# Reshaping a minibinder for 5-formyltetrahydrofolate cyclo-ligase

The target is 5-formyltetrahydrofolate cyclo-ligase from Enterococcus rivorum.

Target sequence: MDKASARKLGLASLDWLLENQTIKEEKEQVLLDQLFSDSYWKEASSIAVIKPLPFEFNMNKVIEQGWREGKKMLVPCSRKERKLSFYAVYPETTFVSSTYGIDEPVGVTEFFDPIDLIIVPGVVFNQEGYRIGHGGGYYDRYLAQHEGKTCSLVFSEQMQEKWRPEVFDLPVQKLFIK

Starting binder: YDEMIEQLVDIPGLSPEKKEKLRQALIDLFAAMEAAGDTNPDDHYIAGMIIRLQFKHELVQQQRAEAAQ

Here is the predicted structure of the unmutated complex.
Amino acid sequence: MDKASARKLGLASLDWLLENQTIKEEKEQVLLDQLFSDSYWKEASSIAVIKPLPFEFNMNKVIEQGWREGKKMLVPCSRKERKLSFYAVYPETTFVSSTYGIDEPVGVTEFFDPIDLIIVPGVVFNQEGYRIGHGGGYYDRYLAQHEGKTCSLVFSEQMQEKWRPEVFDLPVQKLFIK
Amino acid sequence: YDEMIEQLVDIPGLSPEKKEKLRQALIDLFAAMEAAGDTNPDDHYIAGMIIRLQFKHELVQQQRAEAAQ
């Protein structure tokens, strides 16, 4: 199937999870437990969370756990001309909604050091770790320059094998699937 | 576009005020996409569905908060 058809199926699956919040939250807890027990998480001191859309995986518990463990938690802010910059966030950090409904931190300092782990969102995933996002390969370009580890937290309903990644798409290194 | 927009704004339980906000957001989105040269109905539907799901998410969170009282 083409990417547009796969994306429509992924959005329908996320719509179903939205209508079934108890199931979604149970899956989220299993995925969180898998992540927090994994060496990718345990060995990372700096972790970037590319926050998904509100109806996707709820990343707040990832950020909160990182704070409890003393990890440096980072989020992107893309306010300047195609630059993807990461900023450290803390429990006191204030967020405002962007035009696209994604929360962005206010009054934060850019993080310039290497990032140990990046958690990457998507609408559709395959077993090889390739993703389909909302459109465009914006994060794939950044991932090409990233030297650390990458992973995604994936609902099984988002898995679709019958599509082809584009030549320059990059997979995440590890999928947590439930 | 008009049939697609009317399908996308049809969210059970959404207030008429929020339906109108969603309708206007879809009109503005599709106009911006056409201005940028994207006239593909599949692209419009996918982009519209993402906005629809954002509105639906807010509705579901409000309903859950009310049920927990």
């Amino acid at each position: 199937m083409d990417k547009a058809s796969a994306r429509k199926l992924g959005l329908a699956s996320l719509d179903w999870l939205l209508e079934n919040q108890t199931i979604k939250e149970e899956k989220e807890q299993v995925l969180l437990d898998q992540l927090f027990s994994d060496s990718y998480w345990k060995e990372a001191s700096s972790i970037a969370v590319i926050k998904p859309l509100p109806f996707e995986f709820n990343m707040n518990k990832v950020i909160e756990q990182g704070w409890r463990e003393g990890k440096k938690m980072l989020v992107p802010c893309s306010r300047k001309e195609r630059k993807l910059s990461f900023y450290a966030v803390y429990p006191e950090t204030t967020f405002v909604s962007s035009t696209y409904g994604i929360d962005e931190p206010v009054g934060v300092t850019e993080f310039f050091d290497p990032i140990d782990l990046i958690i990457v969102p998507g609408v559709v995933f395959n077993q090889e770790g390739y993703r389909i996002g909302h459109g465009g390969g914006y994060y794939d370009r950044y991932l090409a320059q990233h030297e650390g580890k990458t992973c995604s937290l994936v609902f099984s309903e988002q898995m679709q094998e019958k599509w082809r990644p584009e030549v320059f798409d990059l997979p995440v290194q590890k999928l947590f699937i439930k | 576009y008009d049939e697609m927009i009317e399908q996308l704004v049809d969210i059970p339980g959404l207030s008429p005020e929020k339906k109108e906000k969603l309708r206007q957001a879809l009109i503005d989105l599709f106009a911006a996409m056409e201005a940028a040269g994207d006239t593909n109905p599949d692209d419009h539907y996918i982009a519209g569905m993402i906005i629809r799901l954002q509105f639906k998410h807010e509705l579901v969170q409000q309903q859950r908060a009310e049920a927990a009282q």

Every structure here, and every gain, loss or tie, is computed rather than measured.

## Along the binder's third helix

Problem: Could swapping the binder's isoleucine 46 to valine and arginine 52 to isoleucine boost binding?

Solution: No, predicted binding falls. Val46 reaches target Leu11 but leaves Ala4 and Lys8, while uncharged Ile52 loses the salt bridge to target Asp15. Either loss could matter. The starting binder remains the template, the best design so far, on which each step builds.

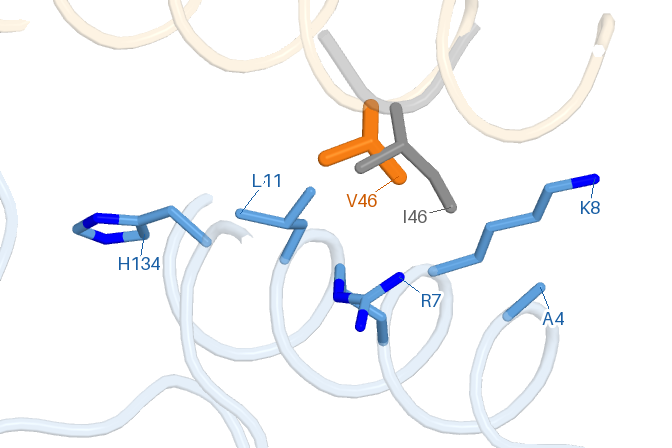
Isoleucine 46 to valine near target Ala4, Arg7, Lys8 and Leu11, with the old side chain gray, the new one orange and target residues blue. Each close-up shows one of several predicted models, with close polar atoms joined by dashes; the text follows the consensus of the predictions, so the two can differ.

Problem: Is swapping alanine 47 to lysine and glutamine 54 to methionine harmful or helpful?

Solution: Helpful, by prediction, and both swaps enter the template. Met54 gives up a hydrogen bond to the target's Tyr100 backbone but lies against Pro54 as well as Phe55. A flexible, nonpolar chain plausibly suits those rings, though Lys47 may contribute without any lasting contact.

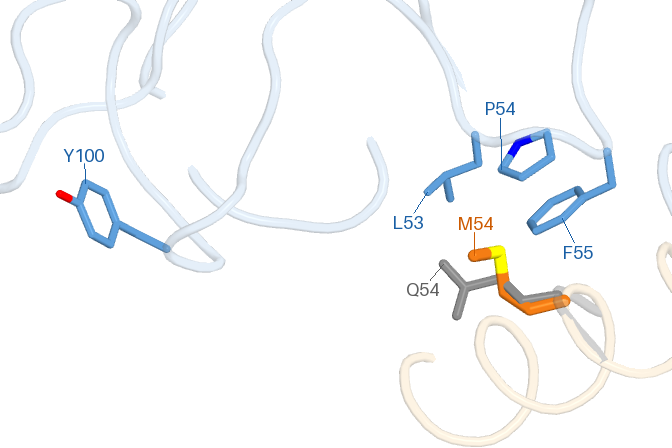
Glutamine 54 to methionine beside target Pro54, Phe55 and Tyr100.

Problem: With aspartate 42 to tryptophan, isoleucine 50 to tryptophan and arginine 64 to leucine, does the variant bind less well than the template?

Solution: Yes, it is predicted to bind far less well. No reliable complex emerges, so the cause is uncertain. The swaps remove charges that pair with target Lys8 and Glu25, and tryptophan may overfill Ile50's place among target Leu11, Phe55 and His134.

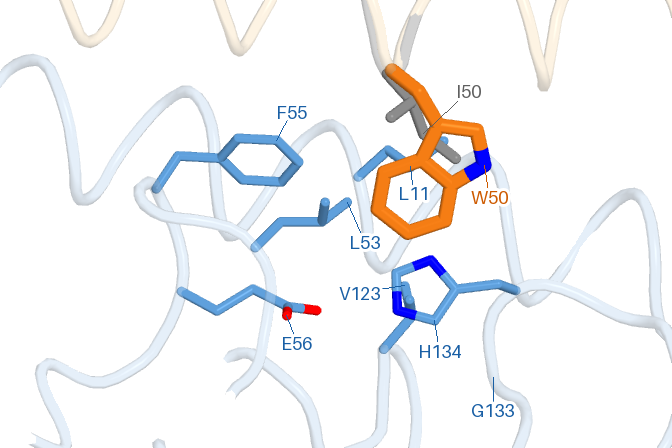
Isoleucine 50 to tryptophan among target Leu11, Phe55 and His134.

Problem: Does swapping histidine 44 to phenylalanine and isoleucine 51 to leucine favor or disfavor binding?

Solution: It does neither in the prediction. These positions make no sustained contact with the target before or after, which may explain the tie. The template stands.

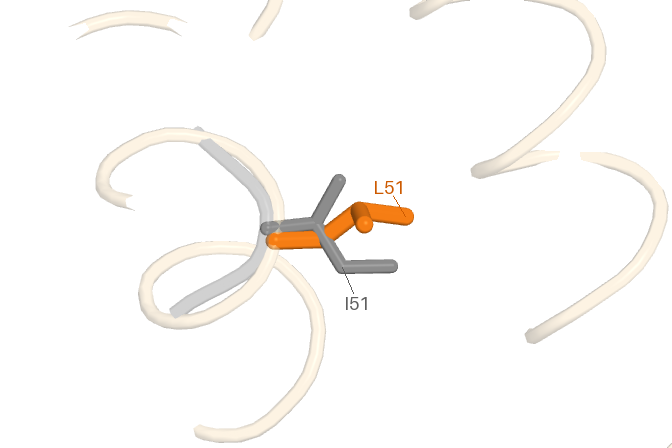
Isoleucine 51 to leucine, with no target residue near enough to draw.

Problem: Is a variant with tyrosine 45 to phenylalanine and valine 60 to isoleucine worth pursuing?

Solution: Not for predicted binding, which is about unchanged. Phe45 still rests on target Lys8, and Ile60 on target Leu18 and Gln21. Binder Met54 now reaches target Gly101, and binder Gln61 hydrogen-bonds to target Gln21, without evident benefit. Neither swap is kept.

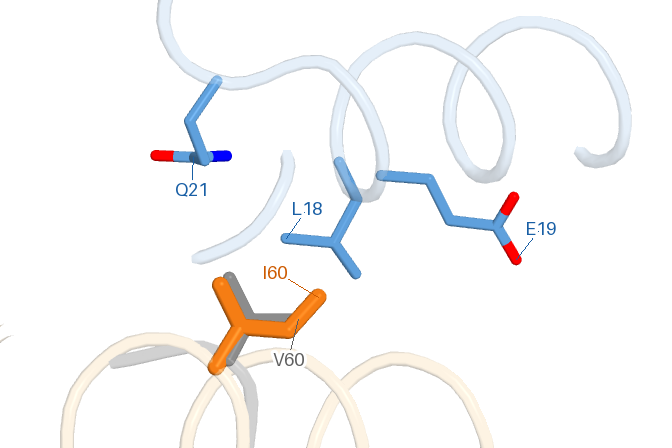
Valine 60 to isoleucine beside target Leu18, Glu19 and Gln21.

## The nonpolar center and its flanks

Problem: Could isoleucine 50 to proline, valine 60 to alanine and arginine 64 to glutamate boost binding?

Solution: No, computed binding drops sharply. Glu64 turns a salt bridge with target Glu25 into a meeting of like charges, and little Ala60 leaves target Leu18 and only grazes Gln21. Pro50 keeps its neighbors, but proline may strain the helix.

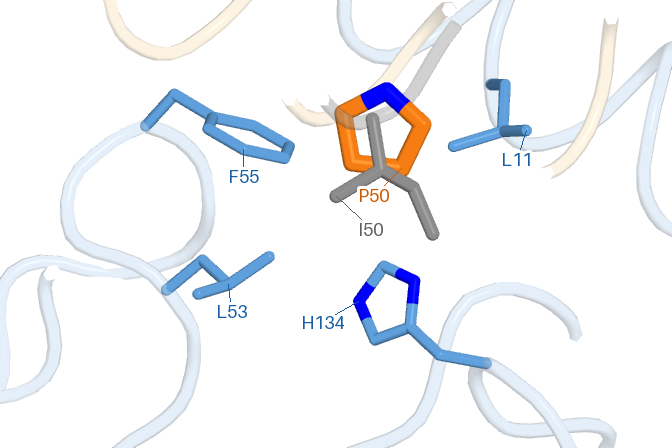
Isoleucine 50 to proline near target Leu11, Phe55 and His134.

Problem: Is swapping isoleucine 46 to glutamine and leucine 53 to methionine harmful or helpful?

Solution: Harmful, the prediction suggests. Gln46 trades nonpolar packing for hydrogen bonds to target Arg7 and the Ala4 backbone, while Met53 shifts from target Leu11 to Leu14. Binder Asp42 also loses its salt bridge to target Lys8. The new bonds apparently fail to repay the losses.

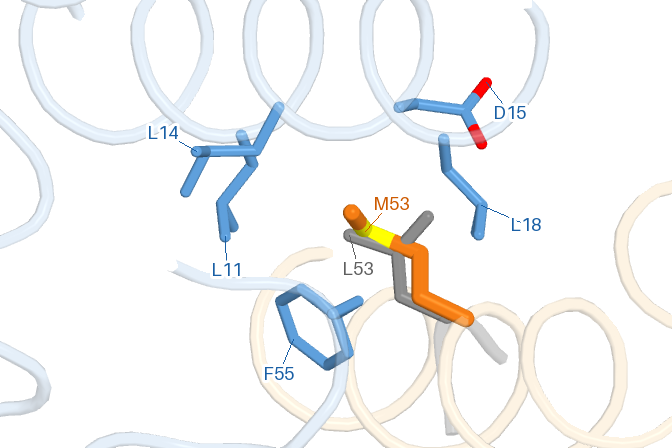
Leucine 53 to methionine among target Leu11, Leu14, Asp15 and Phe55.

Problem: With lysine 56 to tyrosine and arginine 64 to histidine, does the variant bind less well than the template?

Solution: Yes, far less well as modelled. Both new rings still touch the target, but the salt bridges to its Asp15, Glu19 and Glu25 vanish. This acidic stretch seems to need positive partners.

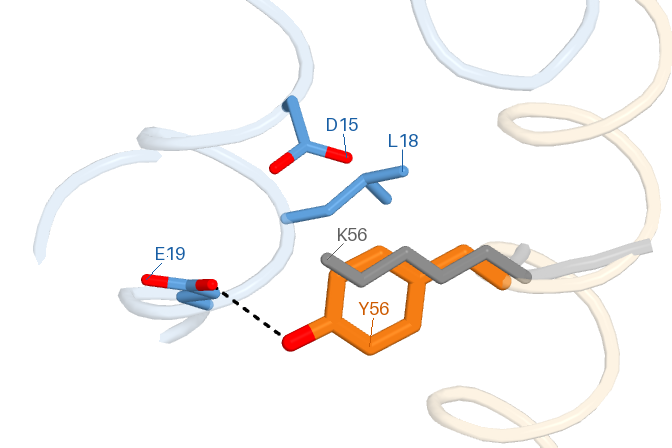
Lysine 56 to tyrosine facing target Asp15, Leu18 and Glu19.

Problem: Do isoleucine 50 to alanine, leucine 53 to glycine and glutamine 61 to lysine favor or disfavor binding?

Solution: Together they strongly disfavor predicted binding. The variant cannot be placed with confidence. In the template, Ile50 and Leu53 cover target Leu11 and Phe55, whereas Gln61 only brushes target Gln21. Shrinking the central pair probably hollows out the interface, and glycine may loosen the helix.

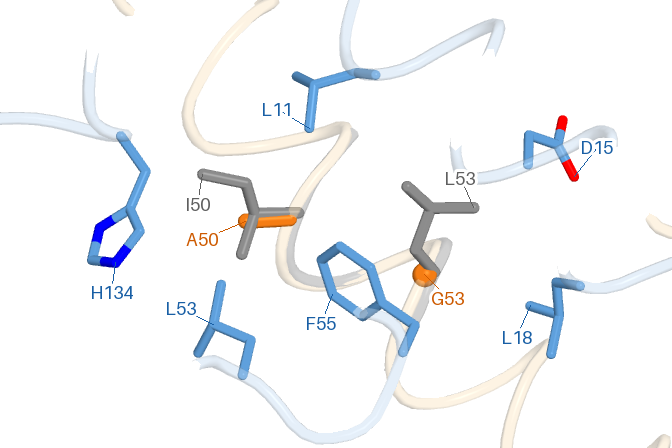
Isoleucine 50 to alanine and leucine 53 to glycine, laid onto the template's pose near target Leu11 and Phe55.

Problem: Is a variant with aspartate 42 to glutamate and isoleucine 46 to leucine worth pursuing?

Solution: No, it is expected to bind worse. Leu46 keeps the same partners, but the longer Glu42 loses the salt bridge to target Lys8 and approaches the target's negative Asp2. Reach may matter as well as charge.

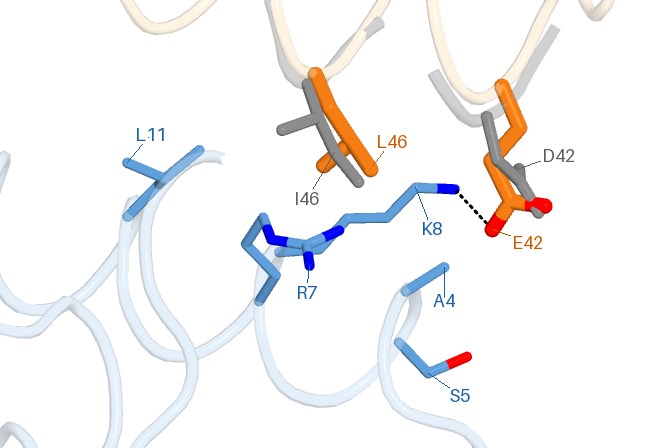
Aspartate 42 to glutamate and isoleucine 46 to leucine near target Ala4, Arg7 and Lys8.

Problem: Could isoleucine 50 to leucine and histidine 57 to arginine boost binding?

Solution: No, predicted binding falls steeply. Leu50, branched differently, loses target Phe55. Arg57 retains histidine's contacts, including the hydrogen bond to the target's Pro54 backbone. Shape at position 50 may matter, but the contacts hardly explain so large a drop.

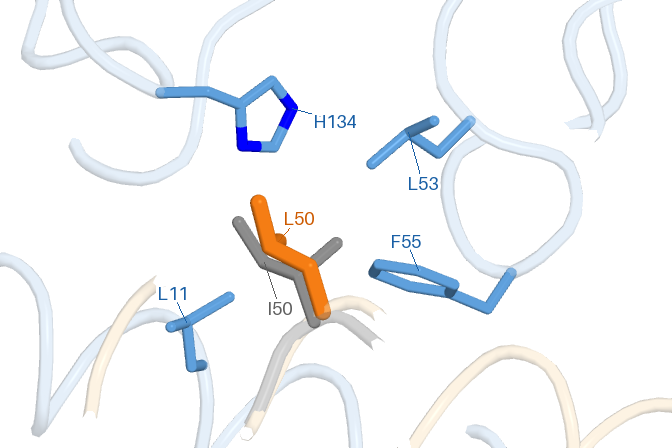
Isoleucine 50 to leucine beside target Leu11, Phe55 and His134.

## The rim and the target's charged helix

Problem: Is swapping tyrosine 1 to methionine, alanine 25 to lysine and valine 60 to isoleucine harmful or helpful?

Solution: Helpful, as computed, and all three join the template. The contacts do not reveal why. Met1 and Lys25 have no steady target partner, Ile60 meets target Leu18 and Gln21 as valine does, and binder Leu53 loses target Leu11. Ile60 also appears in an earlier tie, so it cannot simply take the credit.

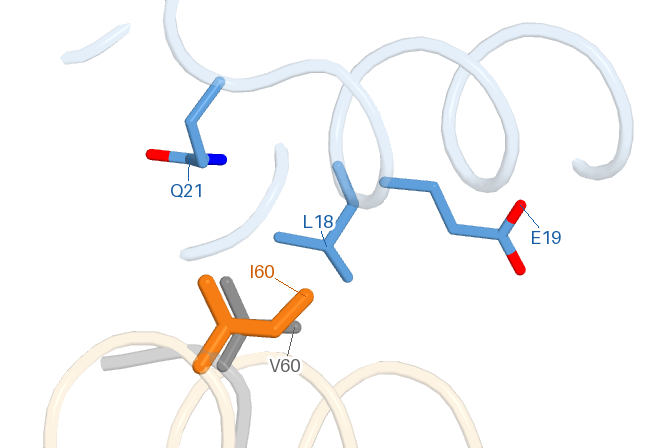
Valine 60 to isoleucine near target Leu18 and Gln21.

Problem: With lysine 47 to alanine, arginine 52 to tryptophan and methionine 54 to glutamine, does the variant bind less well than the template?

Solution: Yes, predicted binding is much weaker. Trp52 touches target Asp15 but cannot form a salt bridge. Gln54 regains its bond to the target's Tyr100 backbone while leaving Pro54 and Gly101. This step undoes an earlier favorable pair and removes Arg52's charge, and both may cost.

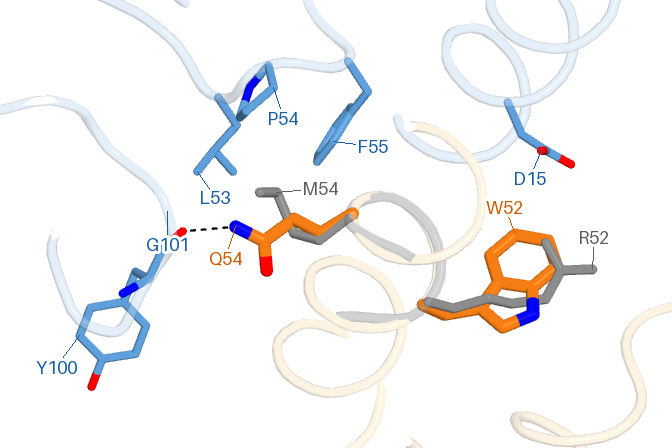
Methionine 54 to glutamine and arginine 52 to tryptophan near target Asp15, Pro54, Phe55 and Tyr100.

Problem: Do aspartate 42 to asparagine, isoleucine 50 to aspartate and lysine 56 to glutamate favor or disfavor binding?

Solution: They heavily disfavor computed binding. With no trustworthy pose, the template's contacts are the only guide. Asn42 would forfeit the salt bridge to target Lys8, Asp50 would bury a charge against target Leu11 and Phe55, and Glu56 would face the target's acidic Asp15 and Glu19.

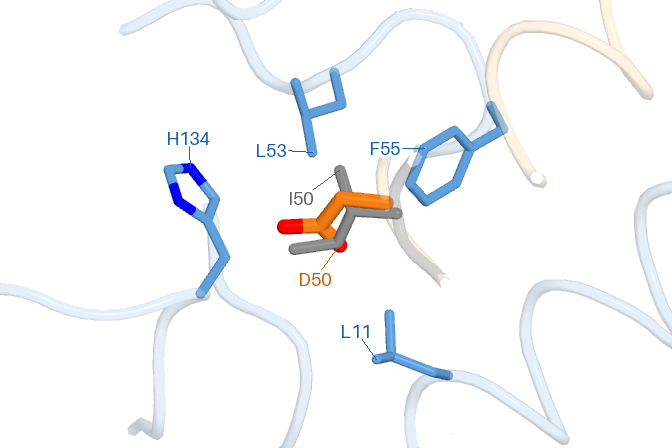
Isoleucine 50 to aspartate, laid onto the template's pose near target Leu11, Phe55 and His134.

Problem: Is a variant with aspartate 42 to glycine and leucine 53 to tyrosine worth pursuing?

Solution: No, it is predicted to bind far worse, and its placement is uncertain. Glycine cannot pair with target Lys8, and tyrosine may be too bulky for leucine's spot against target Asp15 and Phe55.

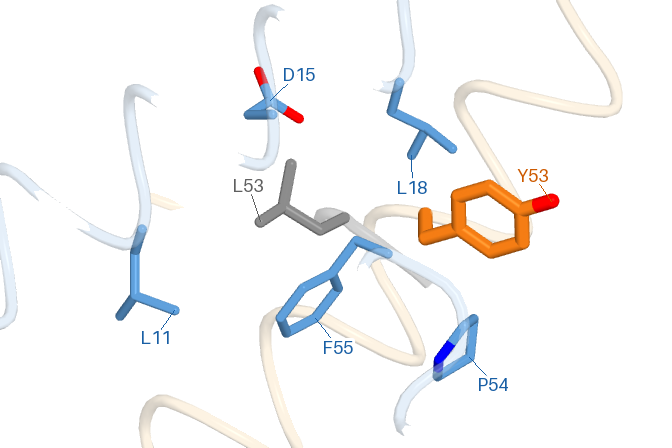
Leucine 53 to tyrosine near target Leu11, Asp15 and Phe55.

Problem: Could isoleucine 46 to glutamate and lysine 56 to asparagine boost binding?

Solution: No, modelled binding weakens greatly. Glu46 gains a salt bridge to target Arg7 but leaves Ala4 and Lys8. Asn56 offers target Asp15 and Glu19 hydrogen bonds in place of salt bridges. The new charge pair seems poor compensation.

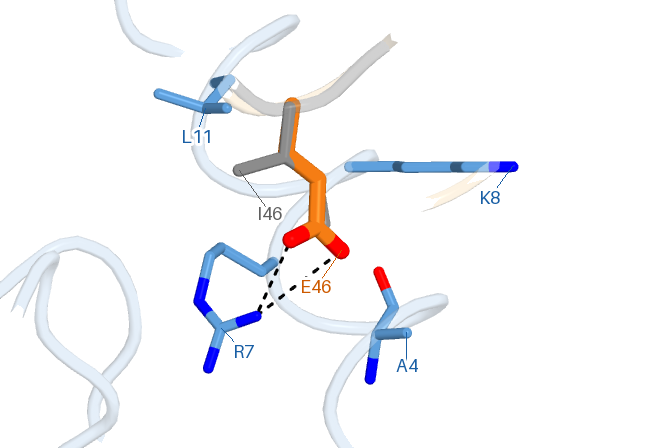
Isoleucine 46 to glutamate beside target Ala4, Arg7 and Lys8.

Problem: Is swapping isoleucine 46 to arginine, methionine 49 to arginine and glutamine 61 to phenylalanine harmful or helpful?

Solution: Very harmful, by prediction. Arg46 hydrogen-bonds to the target's His134 backbone but sits near its positive Arg7. Arg49 pairs with target Asp15 while leaving Leu11, and Phe61 settles against target Gln21. Repulsion and lost packing, including on target Lys8, probably outweigh the gains.

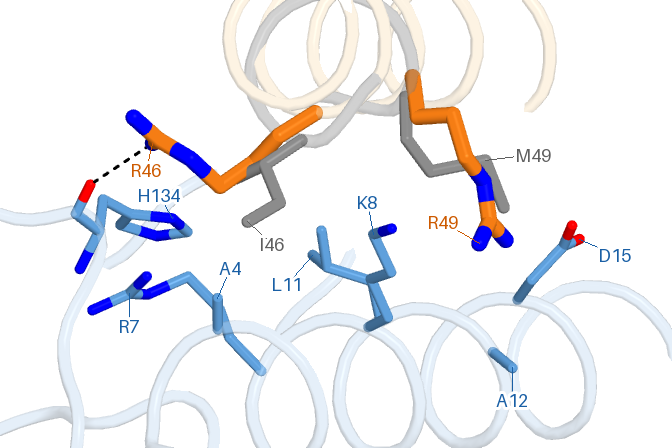
Isoleucine 46 to arginine and methionine 49 to arginine near target Arg7, Leu11, Asp15 and His134.

Problem: With methionine 49 to tyrosine, methionine 54 to isoleucine and isoleucine 60 to tyrosine, does the variant bind less well than the template?

Solution: Yes, it is expected to bind less well. Tyr49 adds a hydrogen bond to target Asp15, but Ile54 loses target Pro54 and Gly101, and Tyr60 trades target Gln21 for Glu19. Methionine's longer reach at position 54 may be missed.

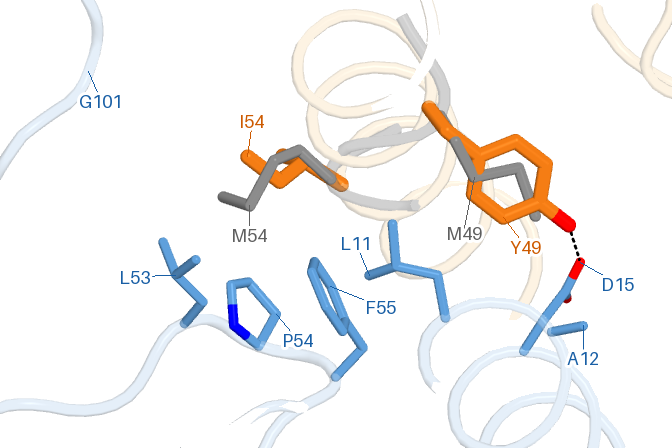
Methionine 54 to isoleucine and methionine 49 to tyrosine near target Leu11, Asp15, Pro54 and Phe55.

## The whole interface

The best design carries tyrosine 1 to methionine, alanine 25 to lysine, alanine 47 to lysine, glutamine 54 to methionine and valine 60 to isoleucine. It is predicted to bind far better than the start, with a confidently modelled interface.

Final binder: MDEMIEQLVDIPGLSPEKKEKLRQKLIDLFAAMEAAGDTNPDDHYIKGMIIRLMFKHELIQQQRAEAAQ

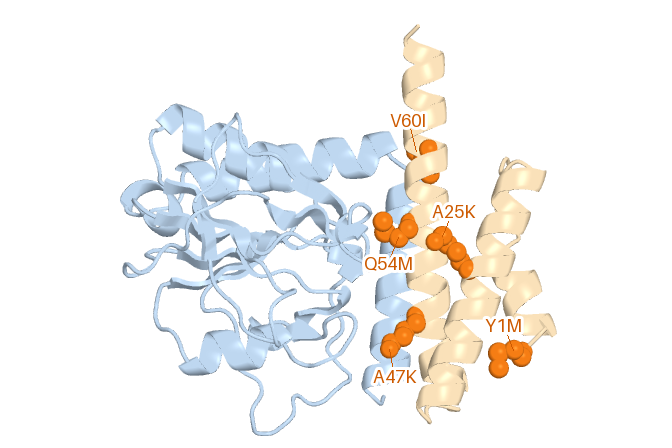
The final complex, with the target pale blue, the binder pale orange and side chains that differ from the start as orange spheres.

The predictions favor a binder helix with a nonpolar center. Its Ile46 lies on target Ala4, Arg7 and Lys8, while its Met49, Ile50, Leu53 and Met54 cover the patch around target Leu11 and Phe55. Binder His57 bonds to the target's Pro54 backbone, and binder Ile60 meets target Leu18.

Around that center, they favor complementary charges: a short acid at binder position 42 for target Lys8, and positive side chains at 52, 56 and 64 for target Asp15, Glu19 and Glu25. Because the swaps come in groups, individual preferences remain inferences. Still, the predictions argue against removing those charges, putting polar residues at 46 or 50, or reshaping 50 and 53, even when a new hydrogen bond or salt bridge comes in exchange.